The surface this nanobody covers is a patch of loops and strands, bordered by helices, on a bacterial aspartate/homoserine dehydrogenase NAD-binding domain-containing protein. All structures and binding outcomes here were predicted by computation, and none was measured.

Target sequence: MTEHNIAIVGLGRVGTVFLQRMLARREEGVNIVRVAQLSKTDGLKMAEEAGLPTGTIDDIVAEGSGVDVIFDLTGSPDVRQQLREKLAAAGNRHTVIAPESIARLMWTLMETGEDLPEVHAAGGY

Starting nanobody: QVQLVESGGGLVQAGDSLRLSCAASGLTSKDYVLGWFRQAPGREREFVASIDSDEDPVYGTDSVKGRFAISRDNAKNTMYLQMNSLKPEDTAVYYCAAIDPDYYDSDPKYWGQGTQVTVSS

The two are predicted to dock like this:
């Protein structure tokens, strides 16, 4: 089974639901390397209870090419810019940033029967 | 008009303790997440700790978590950062910030002016 190393930035209402599903699928080759959240949301509590590494965007970038995909679920243009700049400064040409729209496409294709919350009014980007 | 005013910075020796305070006024919601950020010379501003209205803290790194403690007095609308076992690498300008609860991990909406903490070896 191919392992996919992912990181999640933003564990608000959208990120929490996404995290819950990724945790349920860990045996299917999803490895959650680290999550980043600046306040104690339900999602961050869930990550801590599952024993996941937590931290900041800098901690995720420090993982280097050990992260295949970073899911940016914050709805923040500033977070998007920070991730781009930090990956470029680190010389990382491996790690891909997946915006919320990609996470929603994946959600549709997984046929979960559940919807991701619509929280970010301007589409996040 | 929102104001965040830091105090308690100064020059100390390695191993010392300091307690920073942030007095918040003019916030229209009790639900704002309050946080501390710091910026050392030549470095980007980095997250130190935050605390929500339920007094649940989040810390930026394990080394900070073991040495720093954030607290909040909701009656005074004041946040504190207790910094113990200070090291020269903790030298920075420390900023109080208010983080919009609708964007839990991104853009602080308001910033204080900062207070200098200098730790000599």
């Amino acid at each position: 089974m191919t392992e996919h190393n992912i990181a999640i930035v933003g564990l608000g209402r959208v990120g929490t639901v996404f995290l819950q599903r990724m945790l349920a699928r860990r045996e299917e080759g999803v490895n959650i390397v680290r999550v980043a959240q600046l306040s104690k949301t339900d999602g961050l509590k869930m990550a801590e209870e599952a024993g996941l590494p937590t931290g900041t965007i800098d901690d995720i970038v420090a993982e280097g090419s050990g992260v295949d995909v970073i899911f940016d679920l914050t709805g923040s243009p500033d977070v998007r810019q920070q991730l781009r700049e930090k990956l470029a400064a680190a010389g990382n040409r491996h790690t891909v940033i997946a915006p919320e729209s990609i996470a929603r496409l994946m959600w549709t294709l997984m046929e979960t029967g559940e919807d991701l919350p619509e929280v970010h009014a301007a589409g996040g980007y | 008009q929102v104001q965040l005013v830091e105090s308690g910075g100064g020059l100390v020796q390695a191993g010392d303790s300091l307690r920073l305070s942030c007095a918040a006024s003019g916030l229209t919601s009790k639900d704002y997440v309050l946080g501390w950020f710091r910026q050392a010379p030549g470095r980007e501003r980095e997250f130190v700790a935050s605390i929500d209205s339920d007094e649940d803290p989040v810390y930026g790194t394990d080394s900070v978590k073991g040495r720093f403690a954030i607290s909040r007095d909701n009656a005074k609308n004041t946040m504190y950062l207790q910094m113990n076992s200070l090291k020269p690498e903790d030298t920075a300008v420390y900023y109080c910030a208010a983080i919009d609860p609708d964007y839990y991990d991104s853009d602080p909406k308001y910033w204080g002016q900062g207070t200098q903490v200098t730790v000599s070896s």

Residues are numbered sequentially along each chain, not by an antibody scheme. Every mutation was in the binder, and each trial was compared with the parent, the best design so far. The starting design had no reliable docked position.

## Trial 1: V33N+P57E+V58W+D107Y

V33N+P57E+V58W+D107Y, spanning all three CDRs, reduced predicted binding. Neither design docked convincingly, so no contact could explain the loss.

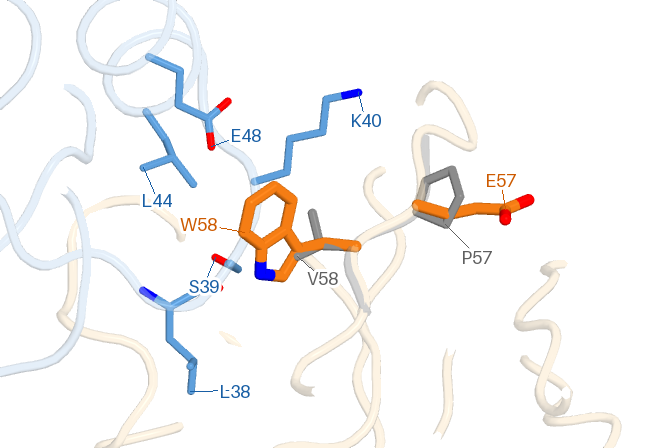
V58W and P57E near target L38, S39, K40 and L44, with the old binder overlaid on the new pose (old side chains gray, new ones orange, target residues blue). Only one of the repeated predictions is pictured each time, with dashes for its possible hydrogen bonds; the text follows the consensus of the predictions, so the two can differ.

## Trial 2: D105N

D105N in CDR3 was predicted to be neutral. The uncharged amide settled against target T74, where the aspartate had had no defined placement, but this brought no advantage and the parent stayed.

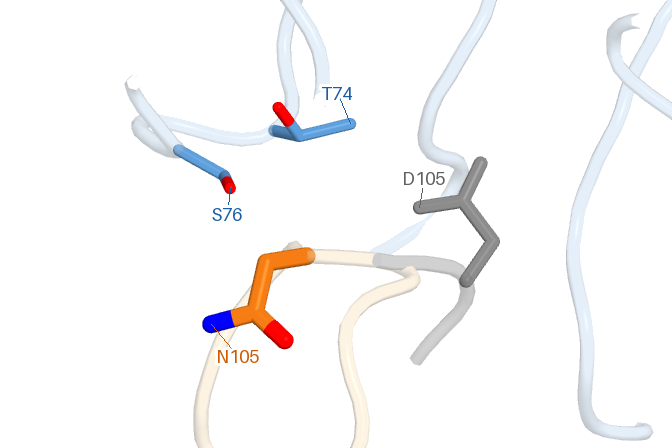
D105N near target T74 and S76, with the old binder overlaid.

## Trial 3: D52Y+Y104F

With D52Y+Y104F, the modelled interaction got weaker. CDR2 gained an aromatic ring and CDR3 lost a hydroxyl, but the binding mode remained uncertain.

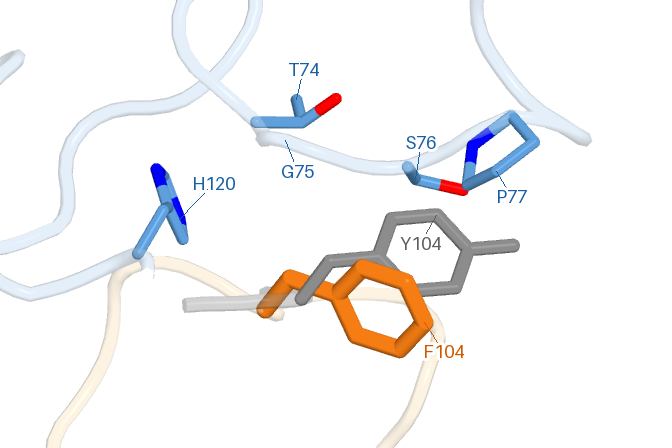
Y104F near target T74, S76 and H120, with the old binder overlaid.

## Trial 4: D52P+Y104N

D52P+Y104N was predicted to be deleterious. A rigid proline and a small amide at the same positions also left the nanobody without a dependable pose.

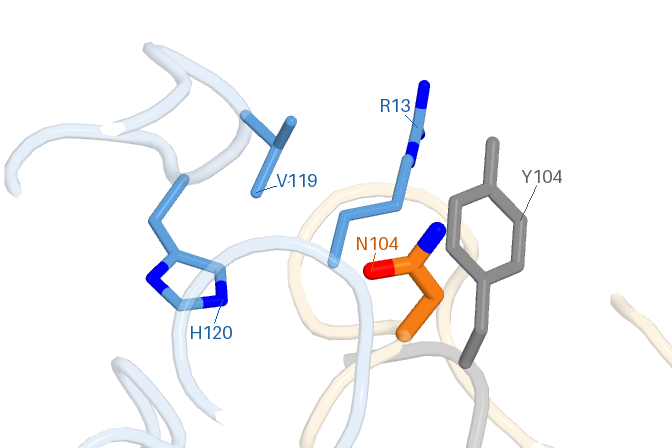
Y104N near target R13, V119 and H120, with the old binder overlaid.

## Trial 5: V58I

Predicted binding fell with V58I. This added only a methyl group in CDR2, and the docking was too uncertain to suggest a cause.

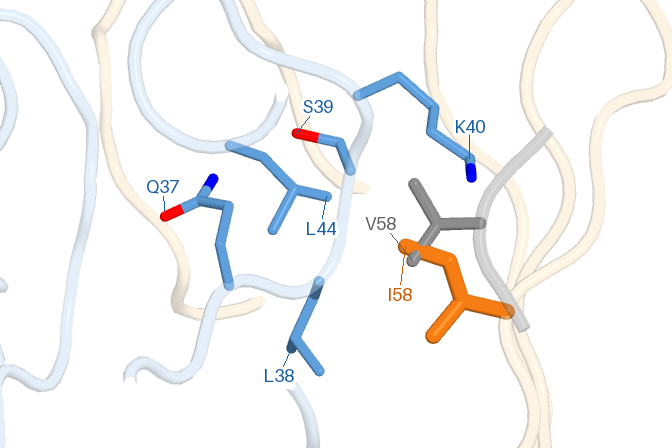
V58I near target L38, S39, K40 and L44.

## Trial 6: Y104R+D105N

Y104R+D105N weakened the modelled interaction. CDR3 became more positive and lost a ring, with no trustworthy contacts emerging.

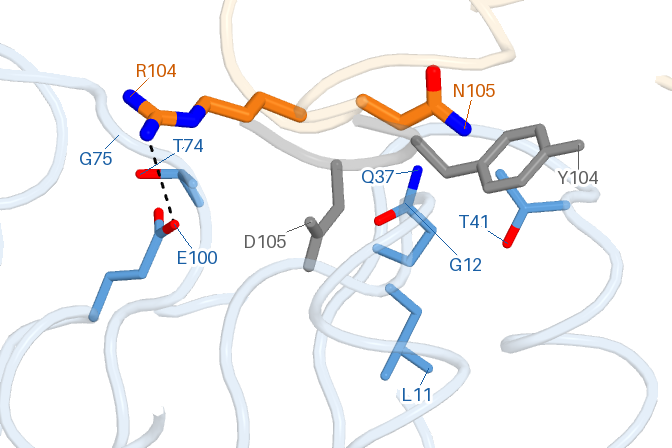
Y104R and D105N near target G12, Q37 and T74, with the old binder overlaid.

## Trial 7: Y103D

Y103D left predicted binding unchanged and was not kept. Whether this CDR3 position was aromatic or acidic, the placement stayed unresolved.

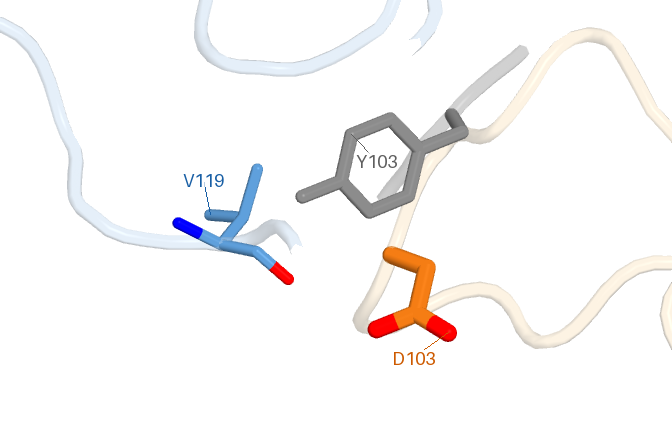
Y103D near target V119, with the old binder overlaid.

## Trial 8: V58W+Y104L+S106M+D107K

V58W+Y104L+S106M+D107K was predicted to be deleterious. Greasier side chains and a charge reversal produced no credible interface, and their effects could not be separated.

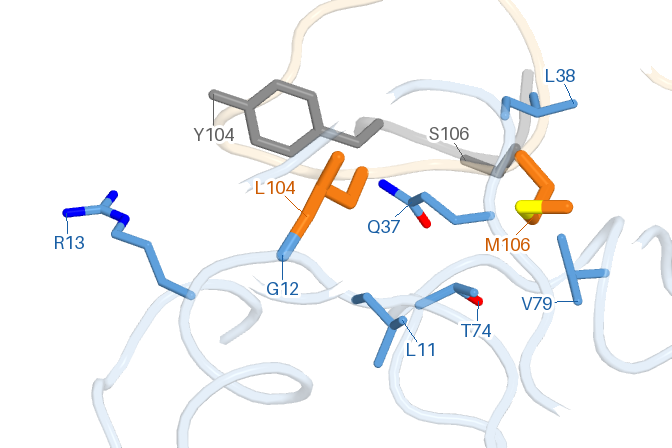
Y104L and S106M near target Q37, L38, T74 and V79.

## Trial 9: S50G

S50G reduced predicted binding. Glycine removed a CDR2 hydroxyl and allowed more backbone freedom, but without a settled pose neither change could be blamed.

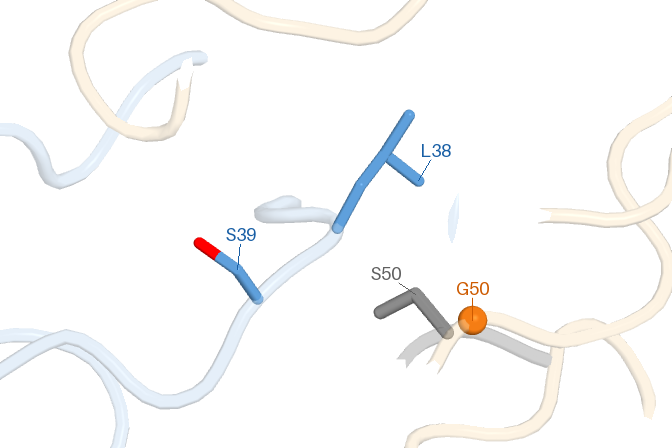
S50G near target L38 and S39.

## Trial 10: I99W+D105P

With I99W+D105P, the modelled interaction got much stronger, and this design became the parent. The nanobody now docked in a defined way, with both new CDR3 residues resting against target L38.

A broad indole and a proline ring both suit a leucine, so they plausibly formed a nonpolar cradle for it. Proline may also have stiffened the loop. Neither mutation was tested alone, so the credit belongs to the pair.

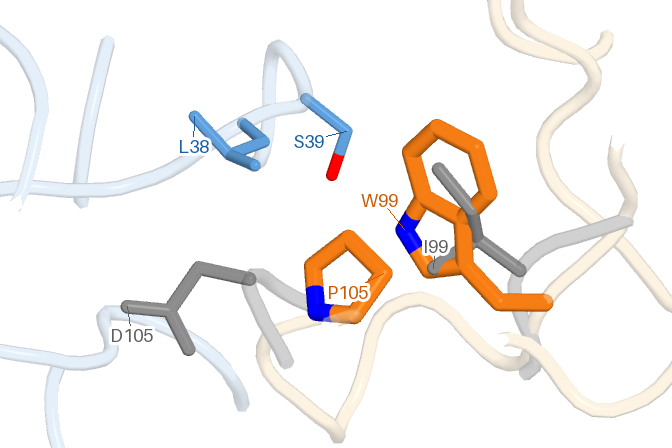
I99W and D105P near target L38 and S39, with the old binder overlaid.

## Trial 11: D107R

D107R was predicted to be beneficial and was carried forward. The CDR3 aspartate had sat close to target D78, an acid beside an acid. Arginine lay against D78 and formed a salt bridge, probably turning repulsion into attraction.

The loop adjusted too. Binder P101 and Y103 gained backbone hydrogen bonds to target S39 and Q37, respectively, and binder D102 reached target G12. Binder Y104 lost contact with target V79, and binder S106 its hydrogen bond to target S76.

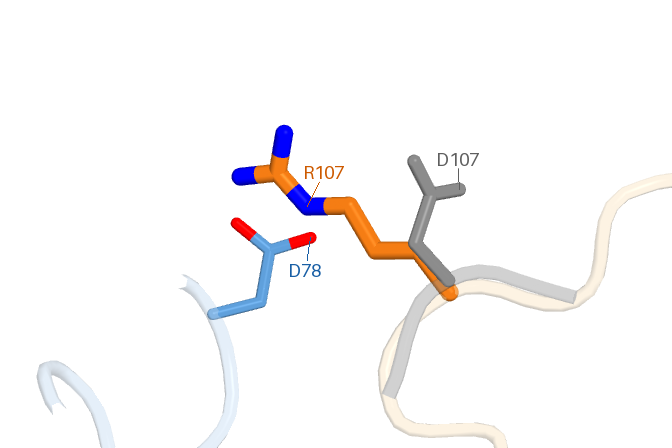
D107R beside target D78.

## Trial 12: V58W+D102Q+S106Q+R107K

Predicted binding dropped sharply with V58W+D102Q+S106Q+R107K. In CDR2, W58 kept the valine's contacts with target L38, S39, K40 and L44 and added others. In CDR3, Q102 gave up the salt bridge to target R13, Q106 moved from target D78 toward V9, A36, L38 and T74, and K107 still paired with D78.

The pose shifted, however, and binder P101 and Y103 lost their backbone hydrogen bonds to the target's Q37–S39 stretch. The added bulk may have displaced the loop, though no single mutation could be singled out.

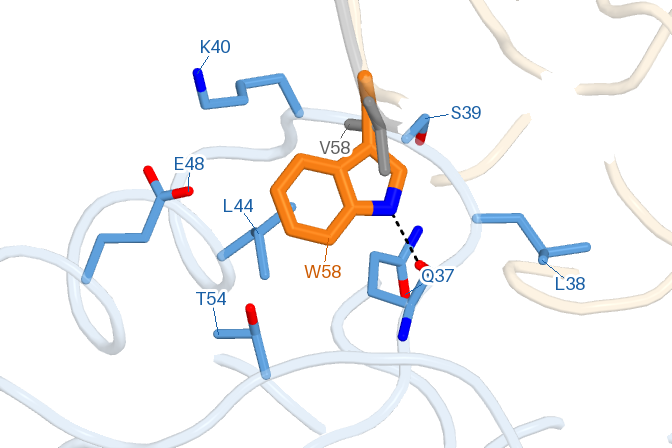
V58W near target Q37, L38, K40, L44 and T54.

## Trial 13: Y104E

Y104E made the modelled interaction much weaker. The CDR3 tyrosine had nestled among target V9, A36, Q37, L38, I57 and T74, hydrogen bonding to the I57 backbone. Glutamate hydrogen bonded to Q37 and the L38 backbone but lost the other contacts, and backbone bonds from binder P101 to target S39 and binder Y103 to target Q37 disappeared. A charged, ringless side chain was probably a poor filling for this largely nonpolar pocket.

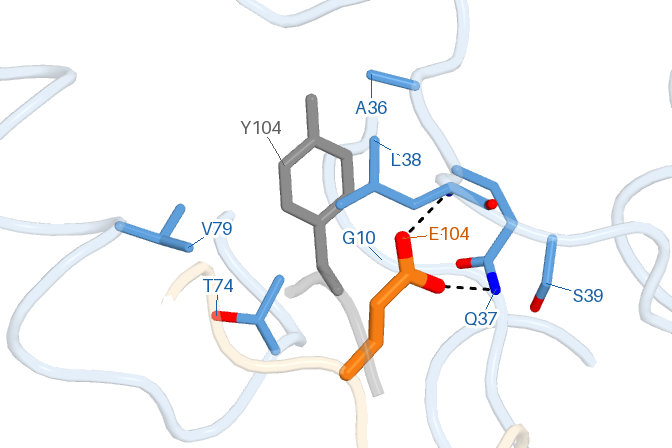
Y104E near target A36, Q37, L38, T74 and V79.

## Trial 14: P101E+D102N+Y103D+P108Y

P101E+D102N+Y103D+P108Y, all in CDR3, improved predicted binding and gave the new parent. E101 and D103 kept their predecessors' bonds to the target's Q37–S39 stretch, understandably, since these used the backbone. N102 still touched target G12 but lost all contact with R13, including the salt bridge. Y108 leaned on target D78, whereas the proline had had no lasting partner.

Binder R107 added a backbone hydrogen bond to target D78 and contact with Q82, while binder Y104 exchanged target V9 for V79. A closer fit along the D78 helix may have outweighed the lost salt bridge, but the gain belongs to the mutations as a group.

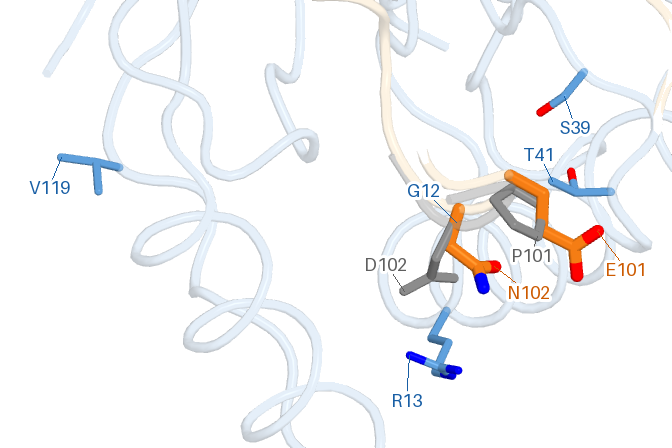
D102N and P101E near target G12, R13, S39 and T41.

## Trial 15: Y104H

Y104H was predicted to be strongly deleterious. Of the tyrosine's pocket contacts, histidine retained only target T74, and the hydrogen bond to the target I57 backbone was gone. The pose moved, and binder E101 and D103 lost their bonds to target Q37. An aromatic ring alone was apparently not enough, as histidine is shorter and more polar than tyrosine.

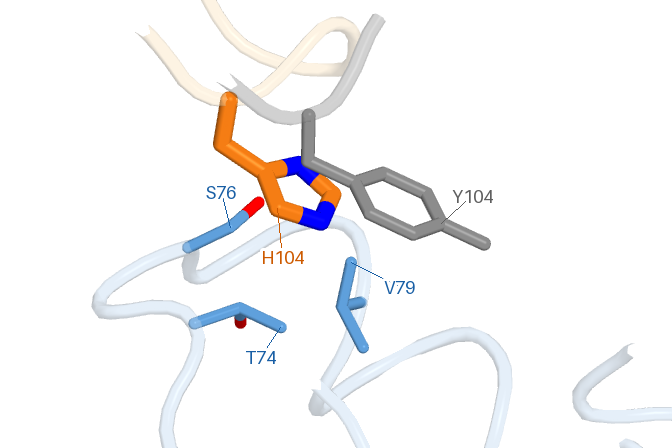
Y104H near target T74, S76 and V79, with the old binder overlaid.

## Trial 16: V33I

V33I greatly reduced predicted binding. Both CDR1 side chains touched target S39, so the direct contact did not explain the loss. Nearby, binder E101 lost its backbone bonds to target Q37 and S39, and binder Y104 traded target V79 for V9. The extra methyl may have nudged CDR3 out of place.

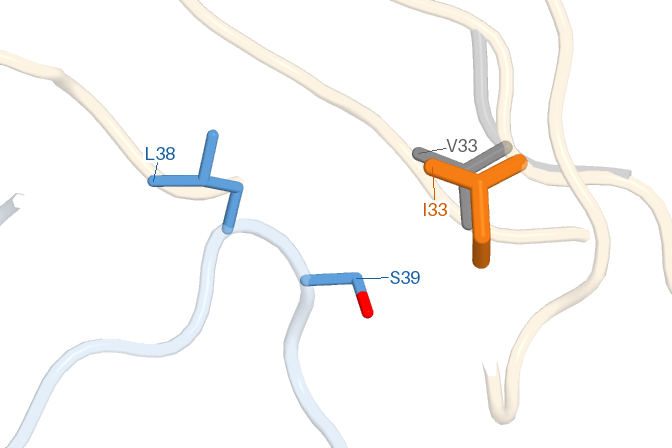
V33I near target L38 and S39.

## Trial 17: D56Q

D56Q was predicted to be neutral, and the parent was retained. In CDR2, glutamine kept the aspartate's contact with target K40 and added a hydrogen bond to K45. That bond may only have offset the loss of a negative charge near these lysines.

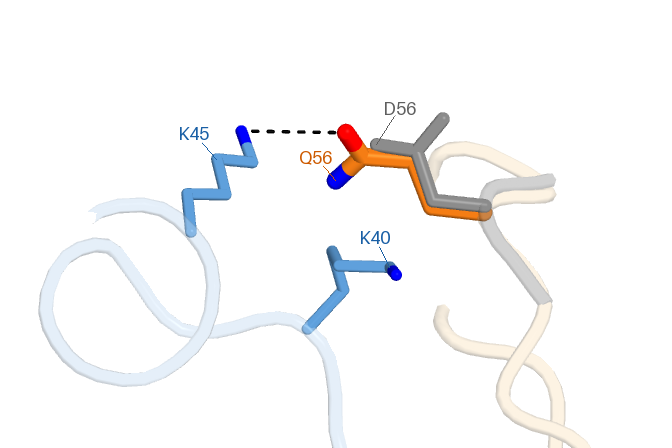
D56Q near target K40 and K45.

## Trial 18: N102D+Y104P+S106E+Y108F

The modelled interaction got far weaker with N102D+Y104P+S106E+Y108F. D102 restored the salt bridge to target R13, but P104 vacated the tyrosine's pocket and only grazed target T74. E106 brought a negative charge up against target D78, and F108 left D78 to brush target L38.

The pose shifted, breaking the binder's backbone bonds to target Q37 and separating binder P105 from target L38. Losing Y104 was a likely contributor, given trials 13 and 15, although it was not isolated here.

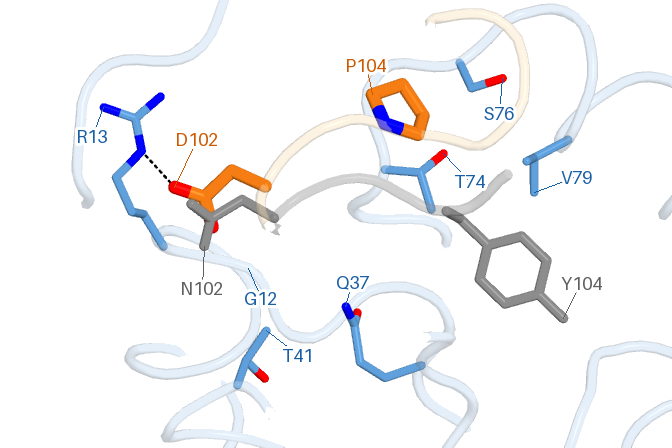
Y104P and N102D near target R13, Q37, T74 and V79, with the old binder overlaid.

## What the predictions favor

The best design came from trial 14 and carried I99W+P101E+D102N+Y103D+D105P+D107R+P108Y, all in CDR3. Its predicted binding was greatly improved over the start, with a confidently modelled interface.

Final nanobody: QVQLVESGGGLVQAGDSLRLSCAASGLTSKDYVLGWFRQAPGREREFVASIDSDEDPVYGTDSVKGRFAISRDNAKNTMYLQMNSLKPEDTAVYYCAAWDENDYPSRYKYWGQGTQVTVSS

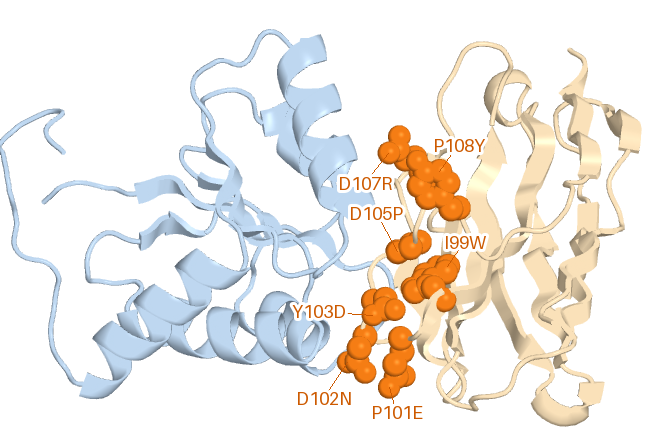
The final complex, with the target pale blue, the binder pale orange and side chains that differ from the start as orange spheres.

The predictions favor a nonpolar surround for target L38, supplied here by binder W99, P105, V58 and framework F37 and F47, with binder S50 hydrogen bonding to the leucine's backbone. They favor tyrosine at binder 104, long enough to fill the pocket between target A36, L38, I57, T74 and V79 and to bond to the I57 backbone.

Along the target's D78 helix, they favor a positive side chain: binder R107 formed salt bridges with D78 and E85, with binder Y108 also against D78. At binder 101 and 103, backbone bonds to the target's Q37–S39 stretch seemed to matter more than side-chain identity, and a salt bridge to target R13 was dispensable.

The predictions argue against placing acids beside target D78, replacing binder Y104, or enlarging binder V33. More tentatively, they also discourage extra bulk at binder 58.